# Reshaping a nanobody against an aryl-sulfate sulfotransferase

The starting design is a 119-residue nanobody with no reliably predicted way of sitting on its target, an aryl-sulfate sulfotransferase from Alphaproteobacteria. Every structure and outcome here reflects how a prediction model sees the interface, and none is a laboratory measurement.

Target sequence: METAALAPVLDRRPIKRSVTIAGHATSISLEPMFWQGLQALAQEQGRSLASLVAAIDRIRGDNGLPSAIRQVLYARASERSEKRFSALSPIEPGSPPDH

Starting design: QVQLVESGGGLVQAGGSLRLSCAASGIGGIFLGAGWYRQAPGKERELVAGINSSGDSTYYADSVKGRFTISRDNAKNTVYLQMNSLKPEDTAVYYCAARWILRGLRTYWGQGTQVTVSS

Numbering runs sequentially along each chain, without an antibody scheme. Replacements are always in the binder, whose three binding loops are CDR1, CDR2 and CDR3. Each trial is built on the running best and compared with it.

## The binder's CDR1 and CDR2

Trial 1 makes Ile51Arg in CDR2, where the isoleucine has no assignable partner. The replacement is predicted to improve binding and becomes the running best. The nanobody now takes a defined position, although Arg51 only grazes target Phe85, too slight a contact to explain the gain.

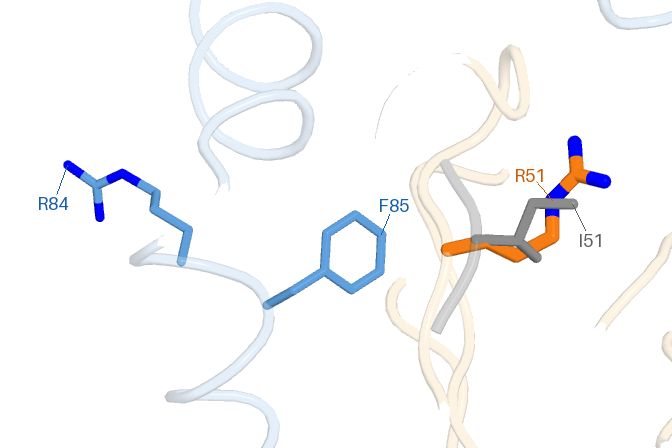
Ile51Arg is shown with target Arg84 and Phe85, with the old side chain in gray, the new one in orange and target residues in blue. The close-ups each come from a single predicted structure, whose polar contacts are dashed; a bond that most other predictions lack is treated as absent in the text.

Trial 2 makes Leu32Glu in CDR1, changing a leucine that rests on target Ala75, Arg76 and Glu79. Predicted affinity falls sharply, and Leu32 stays. The variant has no dependable placement, plausibly because glutamate removes a nonpolar contact with this helix and brings negative charge toward target Glu79.

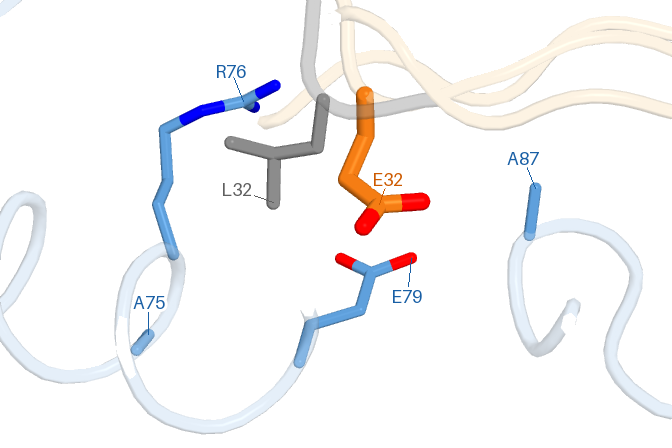
Leu32Glu is shown with target Ala75, Arg76 and Glu79.

Trial 3 combines Leu32Gly, Ser54Gly and Ser57Arg. Leu32 lies on that same helix, Ser54 leans on target Glu44, and Ser57 hydrogen-bonds to the backbone of target Arg80. The variant is predicted to bind far more weakly and is dropped. Its placement is again unresolved. Losing the leucine side chain is a reasonable suspect, but its effect is not isolated.

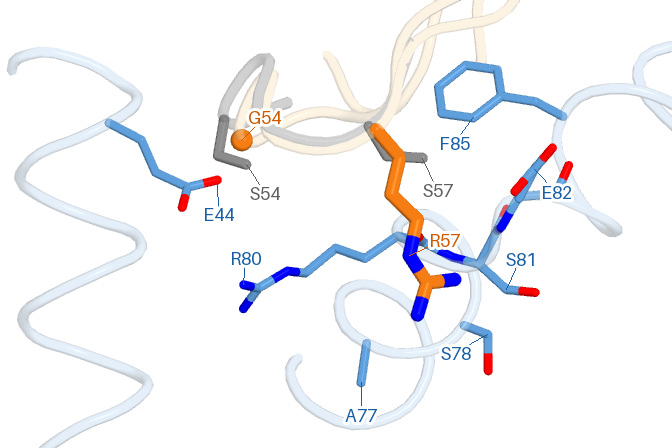
Ser57Arg and Ser54Gly are overlaid on the earlier design's pose, with target Glu44, Arg80 and Glu82.

Trial 4 pairs Arg51Ile with Ser57Arg, changing the residues that brush target Phe85 and bond to the backbone of target Arg80. The pair is predicted to impair binding severely and is discarded. No clear binding position remains, which fits the undoing of trial 1, though Arg57 might also be repelled by target Arg80.

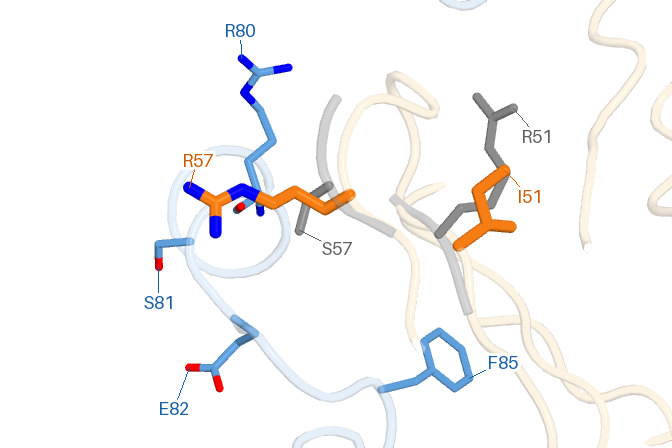
Ser57Arg and Arg51Ile appear with target Arg80 and Phe85.

## Around target Lys83 and Phe85

Trial 5 makes Gly50Gln and Ser54Gly in CDR2. Gly50 has no consistent partner, while Ser54 sits against target Glu44. Predicted affinity rises, and both replacements are carried forward. Gln50 lies against target Phe85 and hydrogen-bonds to its backbone, while the backbone of Gly54 bonds to target Glu44. Glutamine's amide suits exposed loop backbone, and glycine permits turns that other residues resist, so either could contribute.

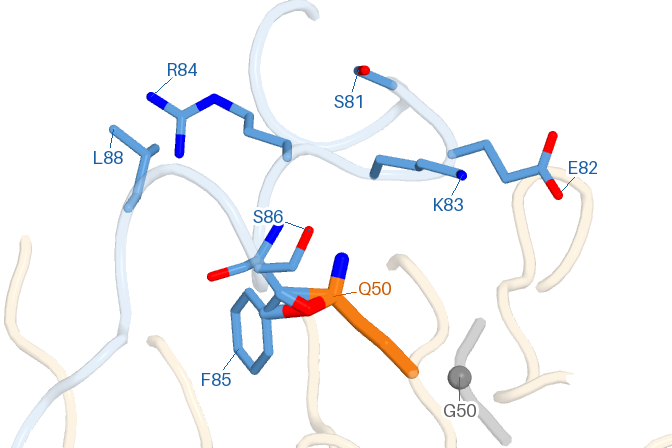
Gly50Gln is shown with target Arg84, Phe85 and Ser86.

Trial 6 makes Gly33Leu in CDR1 and Thr58Lys in CDR2. Gly33 just reaches target Phe85, and Thr58 has no regular contact. This design is predicted to bind much more weakly, so neither is kept. Leu33 meets target Glu79 and Phe85, Lys58 finds no partner, and binder Ser53 loses its hydrogen bond to target Gln45. Added bulk may shift the binder enough to break that bond.

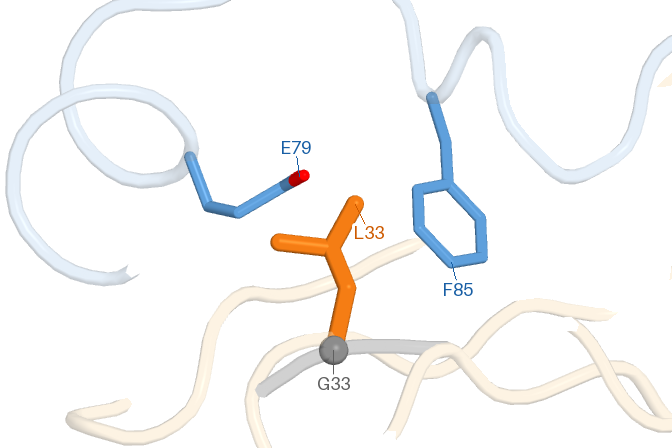
Gly33Leu appears with target Glu79 and Phe85.

Trial 7 joins Tyr59Asp in CDR2 with Leu102Val in CDR3. The old residues lightly touch target Lys83 and Ile59, respectively. The pair is predicted to bind more tightly and enters the running best. Both contacts stay marginal, and binder Asp56 now sits near the similarly charged target Glu44. Aspartate may suit the positive charge of target Lys83, but the contacts do not explain the improvement.

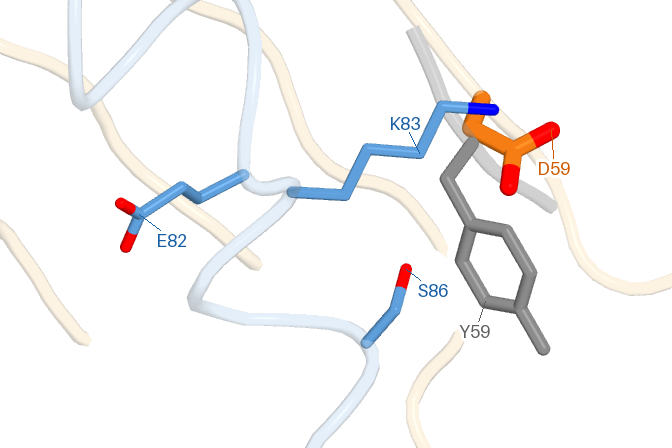
Tyr59Asp is shown with target Glu82, Lys83 and Ser86.

## The target's helices and adjoining loop

Trial 8 makes Ile30Leu and Phe31Leu in CDR1. Ile30 rests against target Ile56, and the backbone of Phe31 hydrogen-bonds to target Gln45. Predicted affinity falls steeply, leaving the running best unchanged. The variant cannot be placed reliably. Both positions remain hydrophobic, so side-chain shape probably matters at one or both.

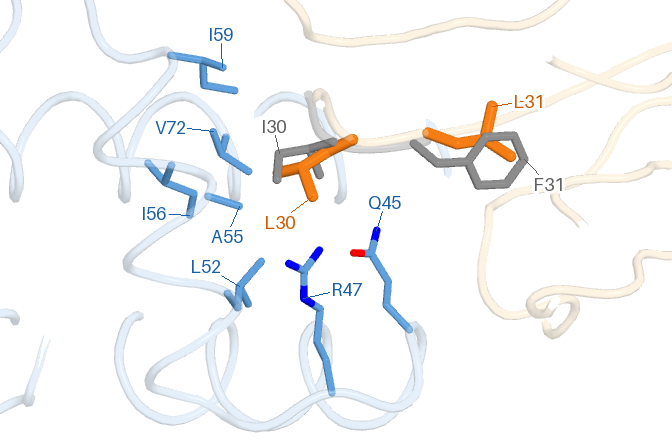
Ile30Leu and Phe31Leu appear with target Gln45, Ala55 and Ile56.

Trial 9 combines Gly33Trp, Gly35Ile and Asp56Tyr. Both glycines skim target Phe85, and Asp56 forms a salt bridge with target Arg80 while lying near Glu44. The set is predicted to impair binding greatly and is dropped. Trp33 and Ile35 press on target Phe85, Trp33 also bonds to the backbone of target Glu79, and Tyr56 trades the salt bridge for contact with target Glu44. Other contacts rearrange, with binder Leu47 leaving target Phe85. Crowding or the missing charge pair could be responsible.

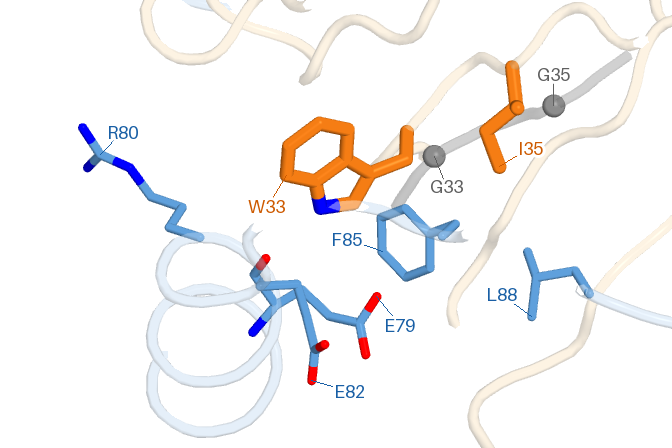
Gly33Trp and Gly35Ile are shown with target Glu79, Arg80 and Phe85.

Trial 10 makes Asp56Glu, Arg99Ile and Leu105Trp. Asp56 pairs with target Arg80. In CDR3, Arg99 forms a salt bridge with target Glu79 and lies along Arg84 and Phe85, while Leu105 has no stable partner. The variant is predicted to bind far more weakly and is set aside. Glu56 keeps its salt bridge and Trp105 reaches target Ala75 and Arg84, but Ile99 cannot pair with target Glu79, and binder Ser57 loses its hydrogen bond. New nonpolar contact apparently fails to repay these polar losses.

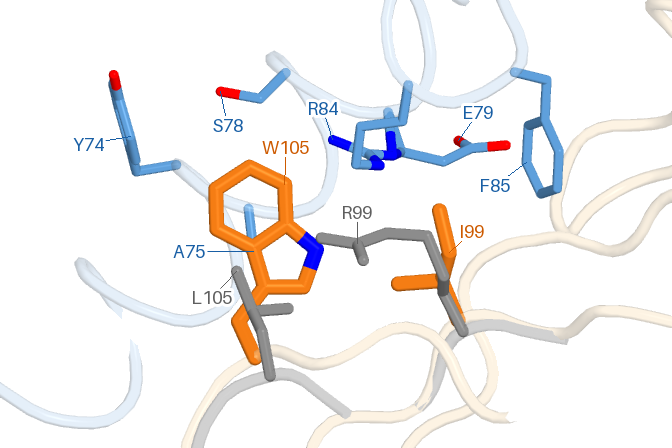
Arg99Ile and Leu105Trp appear with target Ala75, Glu79, Arg84 and Phe85.

Trial 11 makes Ser57Ile alone, at the serine bonded to the backbone of target Arg80. Predicted affinity falls, and the replacement is not adopted. Ile57 rests on that arginine, while binder Asn52 loses contact with it and binder Leu47 leaves target Phe85. Isoleucine has no hydroxyl, and in these surroundings its packing seems a poor exchange for the hydrogen bond.

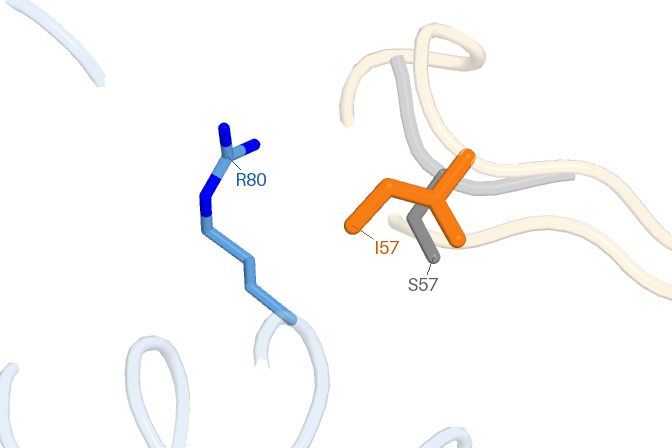
Ser57Ile is shown with target Arg80.

Trial 12 combines Asn52Tyr, Ile101Leu and Arg103Val. Asn52 contacts target Arg80, Ile101 sits on target Ile59 and Val72, and Arg103 skirts target Arg58 through Gly61. Together they are predicted to impair binding strongly, and none is retained. Tyr52 spreads across target Glu79, Arg80, Lys83 and Phe85 and bonds to the loop backbone. Leu101 keeps the same partners, and Val103 grazes target Ile59. Binder Ser57 loses its hydrogen bond, suggesting that the large ring displaces its CDR2 neighbors.

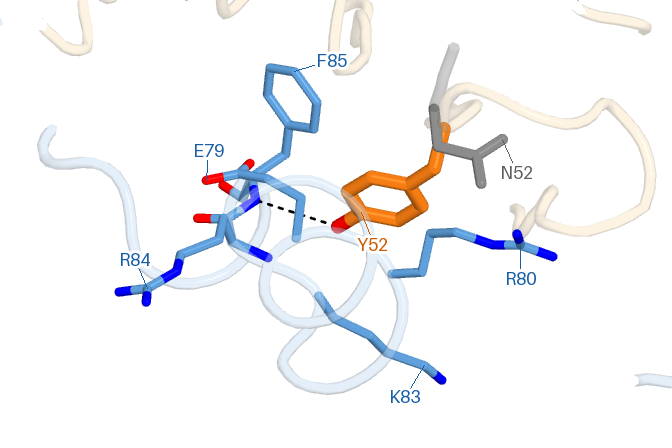
Asn52Tyr appears with target Glu79, Arg80, Lys83, Arg84 and Phe85.

## CDR2 and its neighboring loops

Trial 13 makes Gln50Gly and Arg51Ile. Gln50 now hydrogen-bonds to target Ser86 as well as the Phe85 backbone, while Arg51 has no persistent contact. Predicted affinity falls a long way, and the running best stands. Both new residues merely brush target Phe85, and binder Ser53 and Ser57 lose their bonds to target Gln45 and Arg80. Arg51 may support the shape of CDR2 indirectly, though its removal cannot be separated from that of Gln50.

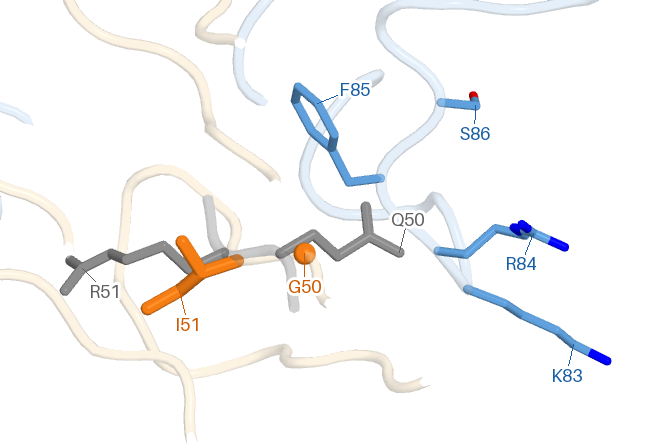
Gln50Gly and Arg51Ile are shown with target Phe85 and Ser86.

Trial 14 makes Leu32Glu, Ser53Gly and Gly54Leu. Leu32 covers target Ala75, Arg76 and Glu79, Ser53 bonds to target Gln45, and Gly54 now only skims target Glu44. The result is predicted to bind much more weakly and is discarded. It has no settled position. Leu32Glu did this alone in trial 2, so little can be inferred about its companions.

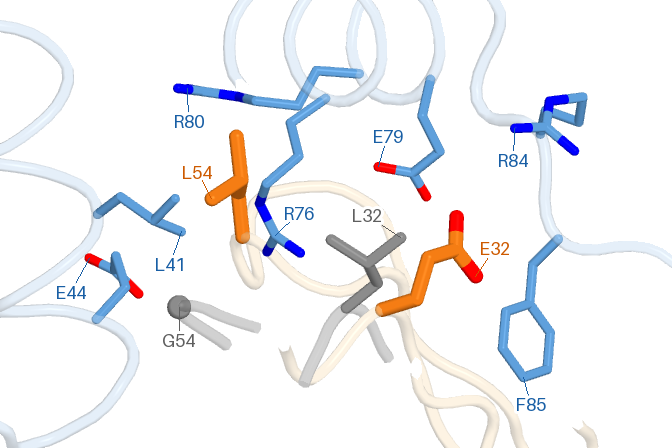
Leu32Glu and Gly54Leu appear with target Glu44, Arg76 and Glu79.

Trial 15 combines Gly54Asp, Arg99Ser and Leu105Asp. Gly54 borders target Glu44, Arg99 pairs with target Glu79, and Leu105 lacks a regular partner. A large fall in predicted affinity rules the set out. No trustworthy placement emerges, perhaps because adding acids and removing arginine makes the binder too negative opposite those glutamates.

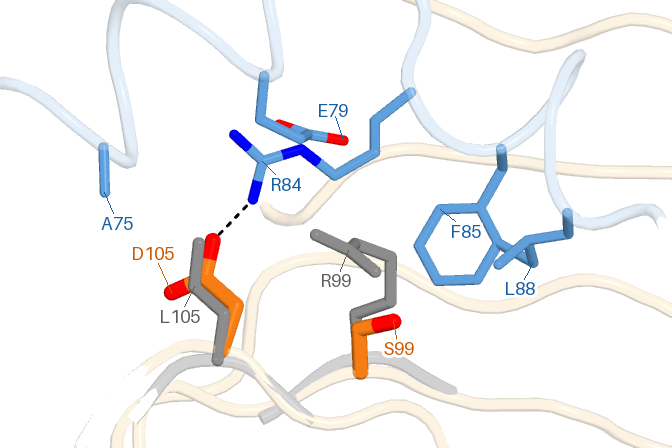
Arg99Ser and Leu105Asp are shown with target Glu79, Arg84 and Phe85.

Trial 16 makes Gln50Gly, Asn52Ser and Ser57Ile. Gln50 engages target Phe85 and Ser86, Asn52 leans on target Arg80, and Ser57 bonds to that arginine's backbone. The combination is predicted to improve binding and becomes the running best. Gly50 keeps only faint contact, but Ser52 meets target Phe85, and Ile57 spans target Arg80, Lys83 and Phe85. Binder Tyr37 gains a bond to the backbone of target Ala87, and binder Arg45 and Asp59 reach target Pro90 and Ser86, respectively. Since Ser57Ile was unfavorable alone, the smaller residues at 50 and 52 may give the target loop room to settle against it.

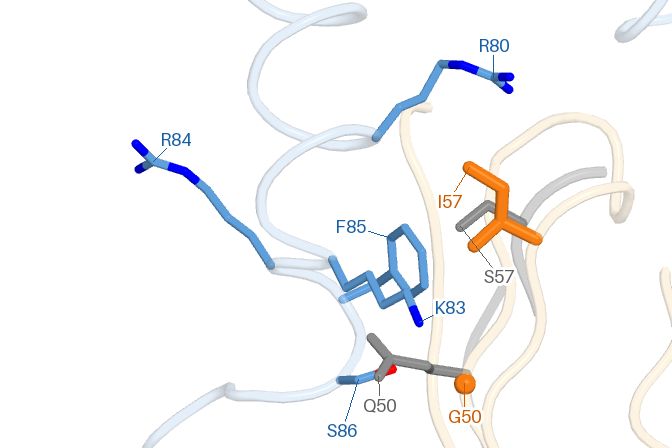
Ser57Ile and Gln50Gly appear with target Arg80, Lys83, Phe85 and Ser86.

## The surface facing target Glu79 and Phe85

Trial 17 makes Gly50Leu, where glycine lightly touches target Phe85 and Ser86. The variant is predicted to bind far more weakly, so Gly50 stays. Leu50 contacts both more fully, but binder Leu47, Ser53 and Ile57 lose their interactions with target Ser86, Gln45 and Lys83, respectively. Leucine probably takes up space without offering the hydrogen bonds that glutamine once made here.

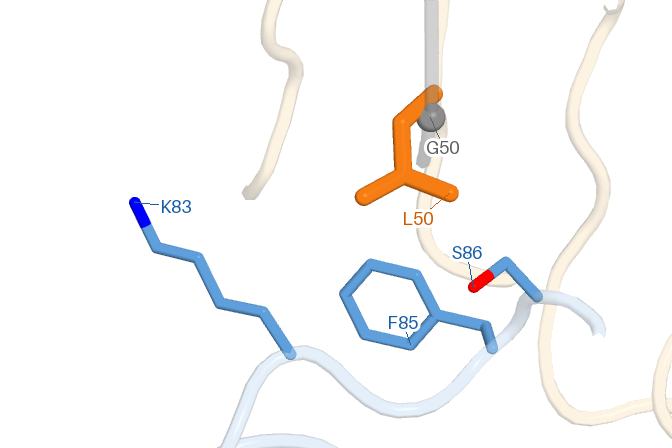
Gly50Leu is shown with target Lys83, Phe85 and Ser86.

Trial 18 makes Gly33Ile at the glycine bordering target Phe85. Predicted affinity falls sharply, and glycine is retained. Ile33 touches target Glu79, Arg84, Phe85 and Leu88. Amid other shifts, binder Leu32 leaves target Glu79, and binder Tyr37 loses its bond to target Ala87. This isolated replacement supports the inference from trials 6 and 9 that bulk here disturbs the surrounding fit.

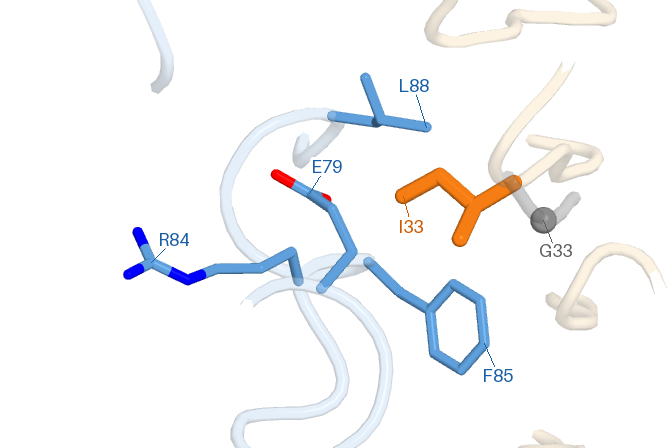
Gly33Ile appears with target Glu79, Arg84, Phe85 and Leu88.

Trial 19 makes Leu32Phe, where leucine now rests on target Arg76 and Glu79. The replacement is predicted to impair binding heavily and is not kept. The ring extends to target Val72 and Ala75, but binder Ser53 loses its bond to target Gln45, and binder Trp109 leaves target Leu88. The larger side chain may tilt the nanobody away from these contacts.

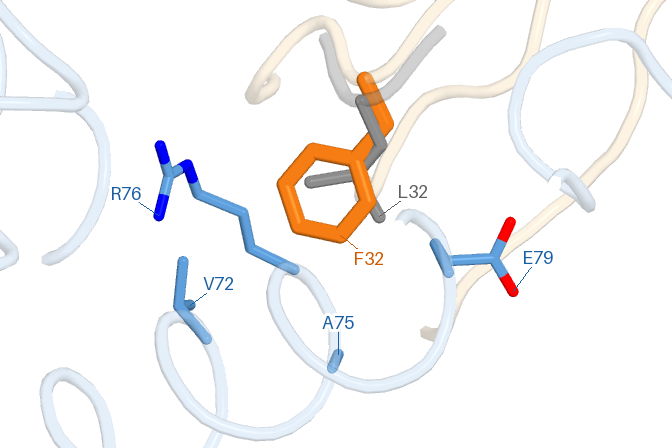
Leu32Phe is shown with target Val72, Ala75, Arg76 and Glu79.

## The whole interface

The overall best is the design from trial 16, which is predicted to bind far more tightly than the start and has a confidently modelled interface. It carries Ile51Arg, Asn52Ser, Ser54Gly, Ser57Ile, Tyr59Asp and Leu102Val, with position 50 back at glycine.

Final design: QVQLVESGGGLVQAGGSLRLSCAASGIGGIFLGAGWYRQAPGKERELVAGRSSGGDITDYADSVKGRFTISRDNAKNTVYLQMNSLKPEDTAVYYCAARWIVRGLRTYWGQGTQVTVSS

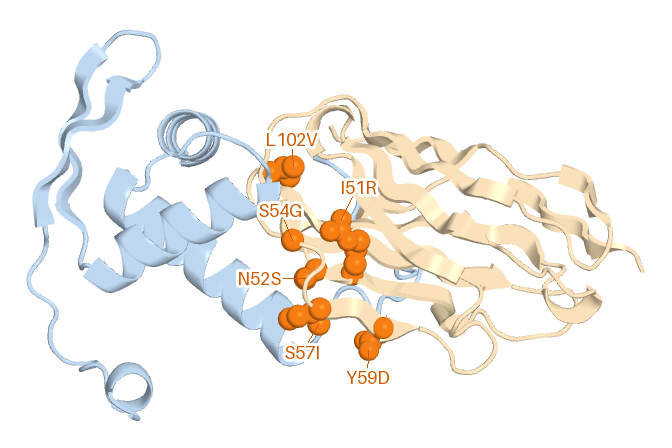
The final complex shows the target in pale blue and the binder in pale orange, with side chains that differ from the start as orange spheres.

Against the target's helices, the predictions favor medium-sized aliphatic side chains: binder Ile30 on Ala55 and Ile56, binder Ile101 on Ile59 and Val72, and binder Leu32 on Arg76 and Glu79. Polar contacts accompany them. Binder Ser53 hydrogen-bonds to target Glu44 and Gln45, while binder Asp56 and Arg99 form salt bridges with target Arg80 and Glu79, respectively. These polar residues are only ever replaced in combinations, so their individual value is inferred.

Around target Phe85, the predictions favor small binder residues at 33, 50 and 52, with Ile57 favored only alongside Gly50 and Ser52. The target loop from Ser86 to Pro90 then lies across framework Tyr37, Arg45, Leu47 and Trp109. Binder Arg51 is favored despite having little direct contact.

The predictions argue against an acid or an aromatic ring at binder position 32, bulk at 33, leucine at 50 and, less certainly, removal of Arg99. Larger side chains here repeatedly gain local contact while costing interactions elsewhere, so each replacement is best judged across the whole interface.